Side-chain replacements in a helical minibinder against a sortase

The target was a sortase from Gammaproteobacteria: MREEVKQKHWSESSVFPVFRLTAPRHNQEFIVLEGDTEDTLLFGPGRAPNSFLPGDLGTVVIHAYRHFSFLQKIVLNDQIILNDQLGTEYQYCVLDVSIIDLNKQQIEIAEVDELKLVTPWPFDGATKDNSLRYIVTARKYETYQD

The starting binder had 84 residues: DEEERDLFREFLGEFIENLKEALEKFGDKPAREEFEEAIEDFKEAFEEAEDDDDSESHREAFAEFYDLMLEFFKAFEEERRRKQ

Predicted structure:
């Protein structure tokens, strides 16, 4: 069970793979590391340690530098999939794309089952302003009758 | 770039230690030994890249290791699912 594993805290290290992230429409697949320090993000997307885990009733935040360049092509209703170490699959549907300034506001973390993918903005060669973030927000995908 | 090489070495060291702790929790000794052999093979390849003193070779070595991490995570998913 996931709860037994968390008591060891190795899954919370800044350098350990915690999820597989897939964006099927964009043919993207990544391993997500635990942690969001600059050191970690040089090597792959990282889960913000102050955010929730998939399956909890709360926002999961994943940051990346160059690995999230595909987000500039994302559109509403795109699917994002996370698989954890147990192989449990969590499906999300993109609902919103926004840009925020971290000097003026923080990334919202709420008690709702959602995922936020975060990368510096503007894309590619844009290191002029490290405070702007491009944020894709996705919510739990519901597949019944609706 | 010397800064990227230093960061890469620190990342690799931390990652290997964390992975070893996780592998001790697998409970399956053959799978753990397989991962440890892959790590040792990669360490040898990385040391050869350092002898070349080429930052592009280091980035290529890390990209190959990153792909290996992805394959191991997928195998880990399958193993954990079977034990459920």

The binder's first helix lay against a largely nonpolar patch formed by the target's Val15, Phe16, Leu33, Leu42 and Phe43. Its third helix crossed the target strands carrying Arg20, Glu29 and Ile31 and reached the loop at Gln85 and Leu86. All structures and binding outcomes here were computed, not measured. Each design was made from, and compared with, the best one so far, called the working design.

E14Y/F73R was predicted to bind worse, and its position on the target was uncertain. The binder's Glu14 had touched only the target's Val15, whereas Phe73 had nestled among target residues including Pro17, Val18, Phe19 and Ile31. A charge in that greasy setting was the likelier problem, though neither replacement was tested alone.

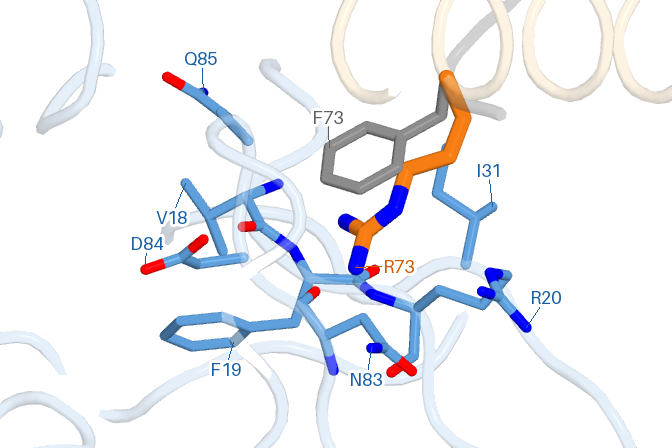
F73R overlaid on the earlier pose, with the old side chain gray, the new one orange and target residues, including Val18, Phe19 and Ile31, blue. Each close-up shows one of several predicted models, with close polar atoms joined by dashes; the discussion ignores those that don't recur across predictions.

With L70F, computed binding went down, and the complex could not be modelled reliably. The binder's Leu70 had rested against the target's Arg20, Glu29 and Ile31. Phenylalanine is also hydrophobic, so its larger, rigid ring was probably the difficulty.

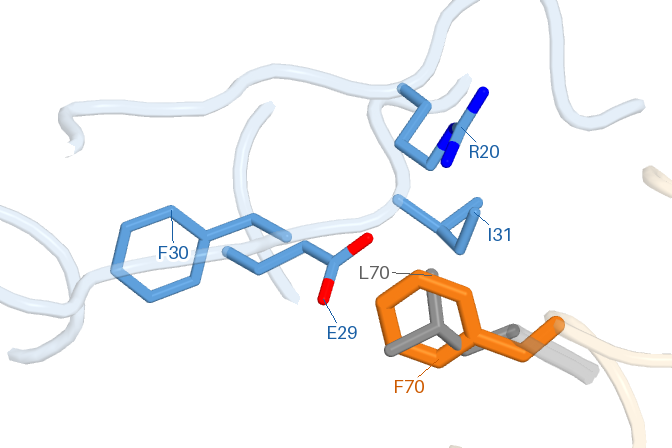
L70F beside the target's Arg20, Glu29, Phe30 and Ile31.

L7R was predicted to be advantageous and became the working design. The binder's Leu7 had touched the target's Leu42; arginine instead formed a salt bridge, a pairing of opposite charges, with the target's Asp39. The binder's Phe11 also gained contact with the target's Asp39 and Thr40 while leaving Leu33. The charge pair plausibly anchored this end of the helix.

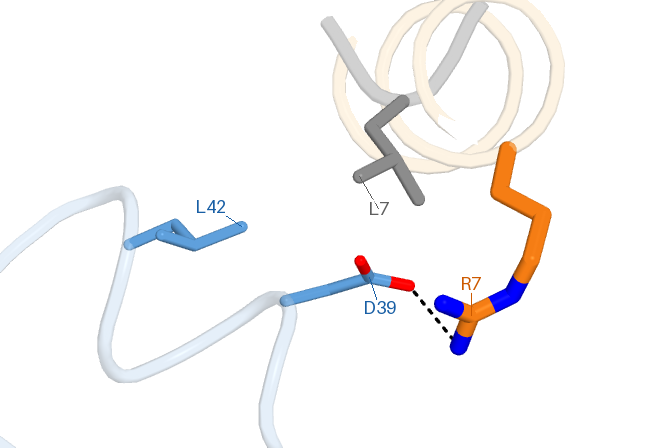
L7R with the target's Asp39 and Leu42.

Computed binding fell with F11E/F26L. The binder's Phe11 had covered the target's Val15, Asp39, Thr40 and Phe43, but glutamate made no lasting contact. The binder shifted, and its Arg7 lost the salt bridge. Binder position 26 stayed clear of the target, which pointed to position 11, although an effect on the binder's own fold remained possible.

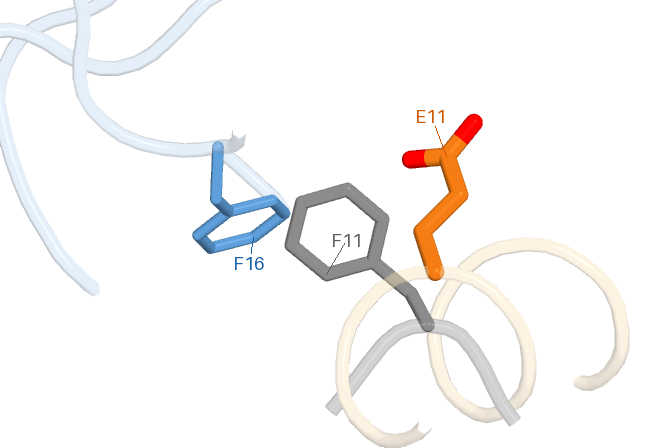
F11E near the target's Phe16, with the old binder overlaid on the new pose.

E77N was predicted to be very damaging and left no dependable pose. The binder's Glu77 had paired with the target's Arg20 and touched Asn83 and Gly87. Asparagine is shorter and neutral, so it presumably could not replace that salt bridge.

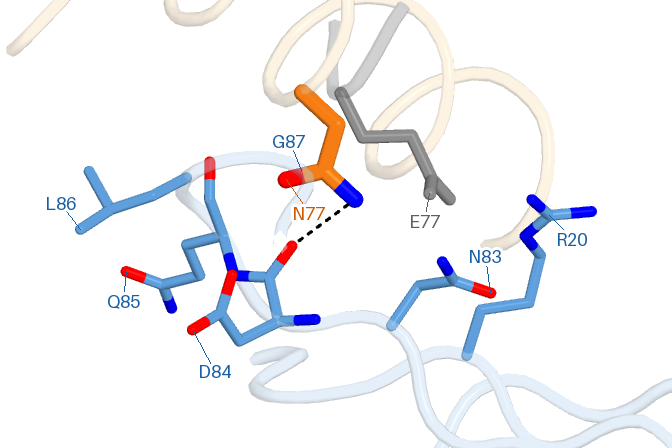
E77N with the target's Arg20 and the stretch from Asn83 to Gly87.

The L12I/Y66D design was predicted to bind worse. Binder position 12 kept its contact with the target's Phe43. The binder's Tyr66 had hydrogen-bonded to the backbone of the target's Ile31 and leaned on Ile31, Phe43 and His67. Aspartate instead made a salt bridge with the target's Arg66 and a hydrogen bond to His67, which apparently did not make up for the lost ring and weaker packing nearby.

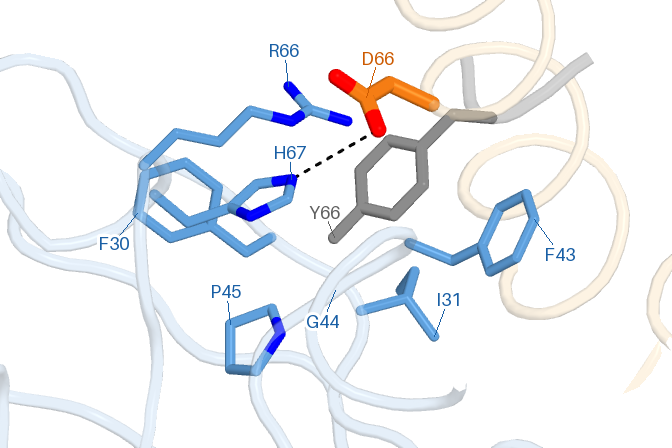
Y66D among the target's Ile31, Phe43, Arg66 and His67.

K74I/E77R sent computed binding sharply down, with no trustworthy placement. The binder's Lys74 and Glu77 had formed salt bridges with the target's Glu29 and Arg20, respectively. The replacements removed both partners and probably set positive charges against each other.

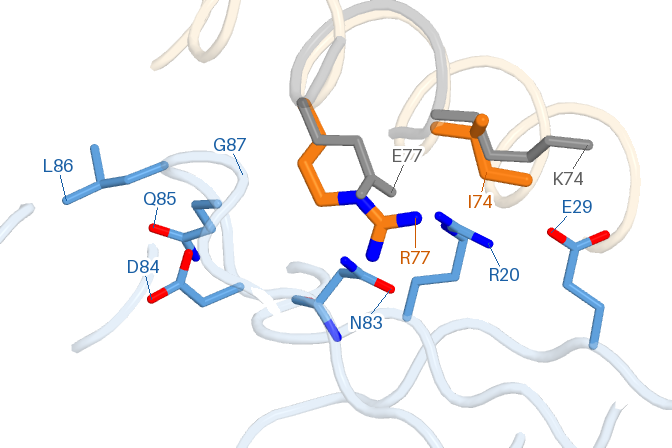
K74I/E77R overlaid on the earlier pose, near the target's Arg20 and Glu29.

For L70R/F73D, the prediction was much worse binding and an unresolved pose. The binder's Leu70 and Phe73 had both lain against the target's strands, on either side of Arg20. Charged groups are costly to strip of water, which may explain the result, though the two effects could not be separated.

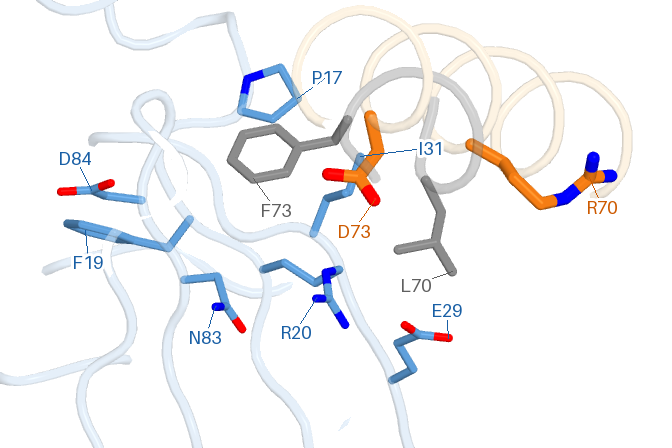
L70R/F73D overlaid on the earlier pose, with the target's Phe19, Arg20, Glu29 and Ile31.

L70M/R80S was predicted to be tolerated, with binding about unchanged, and was not carried forward. Methionine kept leucine's contacts and added the target's Phe30, suggesting that a flexible nonpolar chain could adapt to this space. Serine touched the target's Leu86, as the binder's Arg80 had, and hydrogen-bonded to the backbone of the target's Gln85.

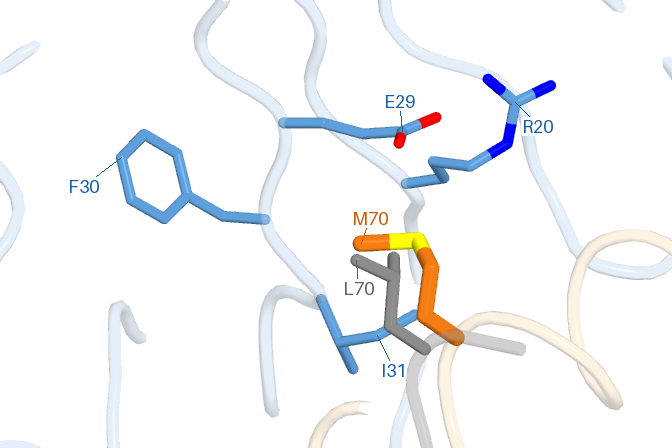
L70M against the target's Arg20, Glu29, Phe30 and Ile31.

F11M was predicted to bind far worse, and the binder's placement became doubtful. Methionine kept the position nonpolar, but the patch around the target's Val15, Thr40 and Phe43 seemed to need the broad, flat ring of the binder's Phe11.

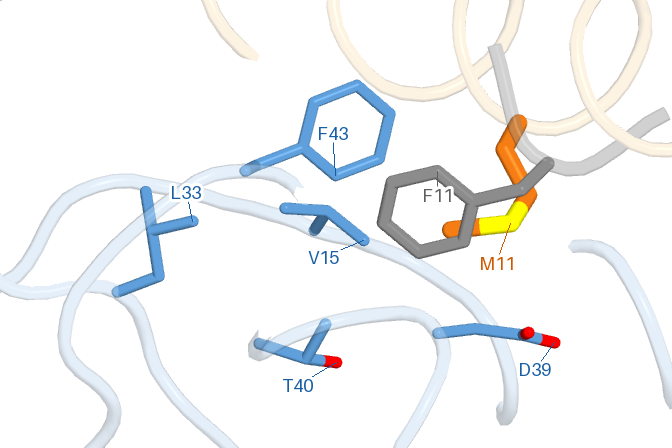
F11M with the target's Val15, Leu33, Asp39, Thr40 and Phe43.

Computed binding dropped steeply with F11V/E77Q, which gave no reliable complex. Valine removed the binder's ring beside the target's Phe43, while glutamine kept glutamate's length but lacked the charge to pair with the target's Arg20. Either loss could have been enough.

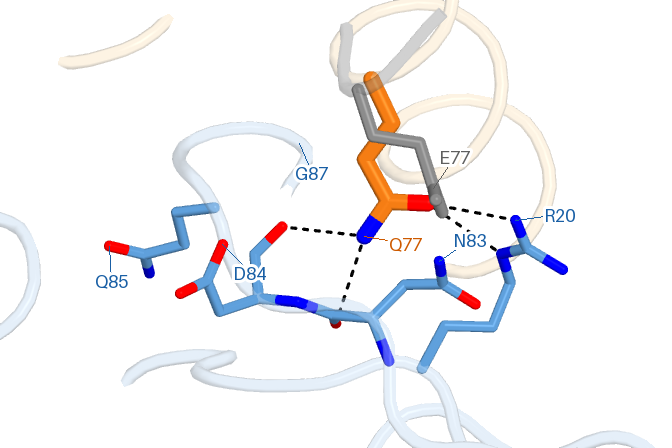
E77Q near the target's Arg20, Asn83 and Gly87.

R7Y was predicted to be damaging. The binder's Arg7 had paired with the target's Asp39, whereas tyrosine found no stable partner. This supported the idea that arginine helped through its charge rather than its size.

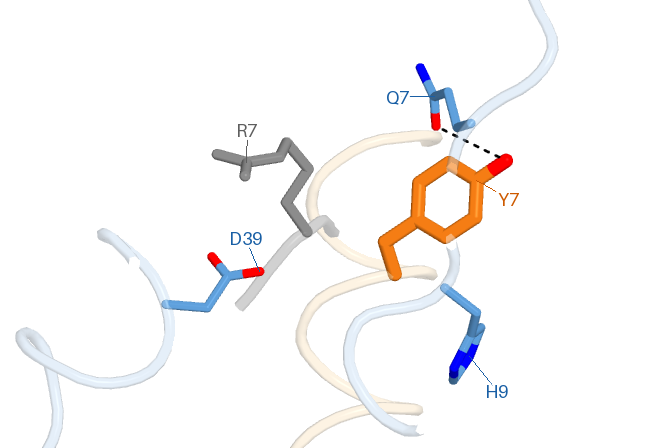
R7Y with the target's Gln7, His9 and Asp39.

Y66Q/L70F was predicted to bind much worse, with no clear binding position. The binder lost the Tyr66 ring that had lain against the target's Ile31 and Phe43. L70F had already been unfavorable alone, and the larger drop hinted that glutamine added a cost.

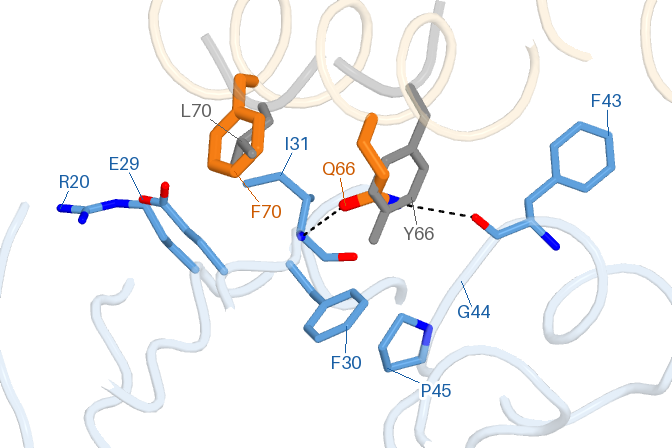
Y66Q/L70F near the target's Arg20, Glu29, Ile31 and Phe43.

With E77L, computed binding went far down and the pose was again uncertain. Leucine offered nothing to the charge of the target's Arg20. Like asparagine, it suggested that the binder's Glu77 mattered for its salt bridge.

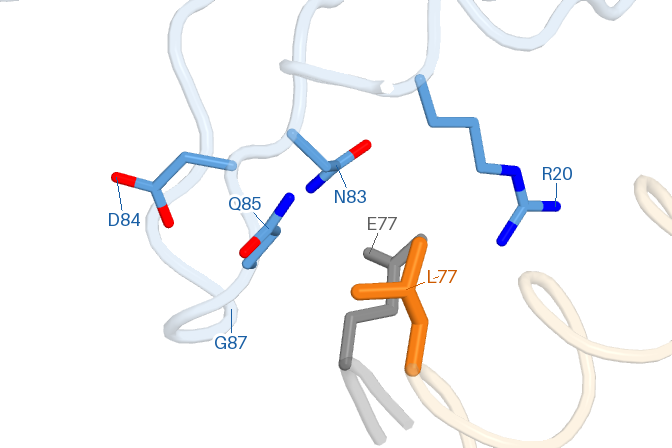
E77L beside the target's Arg20, Asn83 and Gln85.

F15M raised computed binding and joined L7R in the working design. The binder's Phe15 had touched the target's Val15, Phe16, Pro17, Leu33 and Phe43; methionine kept only Val15 and Phe43. However, the binder's Phe11 regained the target's Leu33, and the binder's Asn18 hydrogen-bonded to the backbone of the target's Val15. A slimmer side chain may have let its neighbors settle more closely.

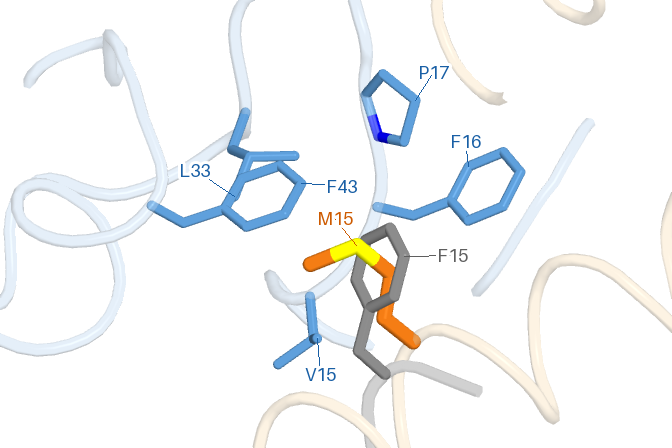
F15M among the target's Val15, Phe16, Pro17, Leu33 and Phe43.

A22I/L70R was predicted to be strongly damaging, and no convincing pose emerged. Isoleucine added bulk where the binder's Ala22 had met the target's Trp10 and Phe16, while arginine put a positive charge next to the target's Arg20. Crowding or repulsion could have been responsible.

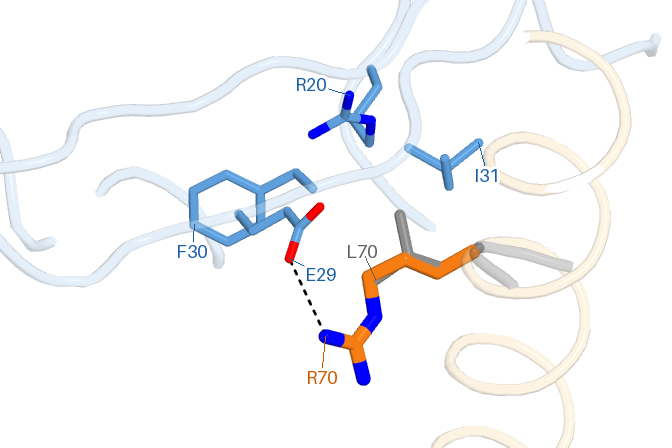
L70R with the target's Arg20, Glu29, Phe30 and Ile31.

M15L/K25E was predicted to bind better and became the working design. Leucine kept methionine's contacts with the target's Val15 and Phe43, and binder position 25 made no persistent contact before or after. Elsewhere, the binder's Phe76 reached the target's Phe16, and the binder's Arg80 hydrogen-bonded to the target's Gln85. The contacts did not reveal which replacement was responsible.

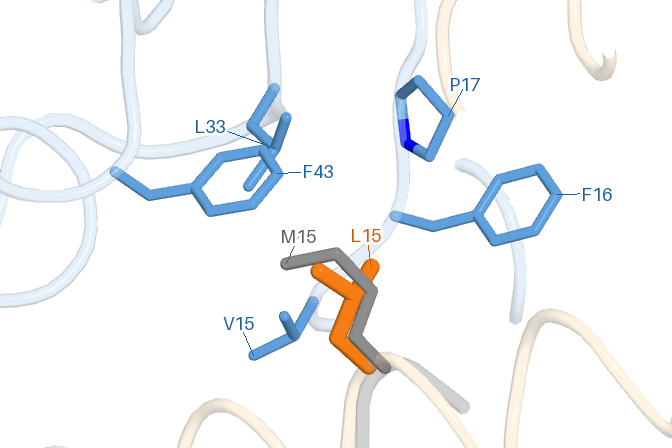
M15L with the target's Val15, Phe16, Pro17, Leu33 and Phe43.

Computed binding went down a long way with L70F/F76I, and the binder could not be placed with confidence. Besides repeating the unfavorable ring at binder position 70, this design removed Phe76, which had touched the target's Phe16 and Gln85. That loss may have deepened the drop.

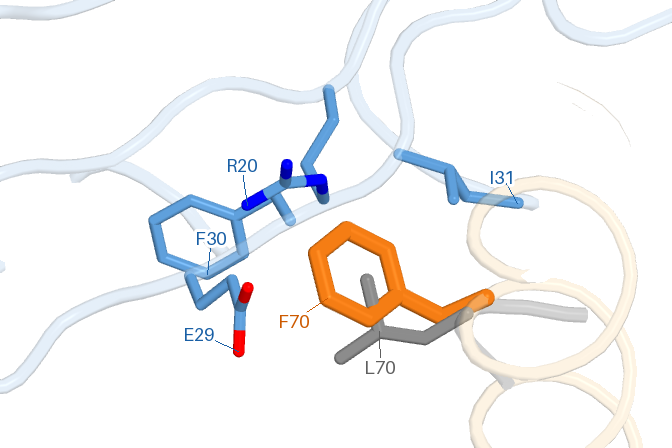
L70F overlaid on the earlier pose, beside the target's Arg20, Glu29, Phe30 and Ile31.

The best design overall carried L7R/F15L/K25E. It was predicted to bind far better than the starting binder, with a confidently modelled interface.

Its sequence was: DEEERDRFREFLGELIENLKEALEEFGDKPAREEFEEAIEDFKEAFEEAEDDDDSESHREAFAEFYDLMLEFFKAFEEERRRKQ

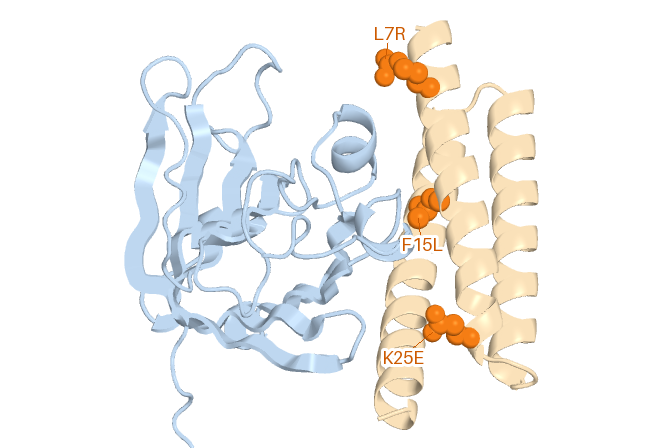
The final complex, with the target pale blue, the binder pale orange and side chains that differ from the start as orange spheres.

The predictions favored a nonpolar core with matched charges at its edges. On the binder's first helix, that meant arginine at position 7 for the target's Asp39, phenylalanine at 11 over the target's Val15 and Phe43, and a slimmer leucine or methionine at 15. On the third helix, they favored glutamate at 77 for the target's Arg20, and leucine or methionine at 70 against the target's Ile31. The binder's Tyr66, Phe73, Lys74 and Phe76 also appeared worth keeping, although each was changed only alongside another residue. Binder position 80 tolerated serine in the one pairing tried.

The predictions argued against removing the charge at binder position 77, giving up the ring at 11 or adding one at 70, and, less directly, against putting charges at 66, 70 or 73. They also showed that neither a new salt bridge nor wider contact from one side chain guaranteed better computed binding, since the fit of its neighbors appeared to matter as well.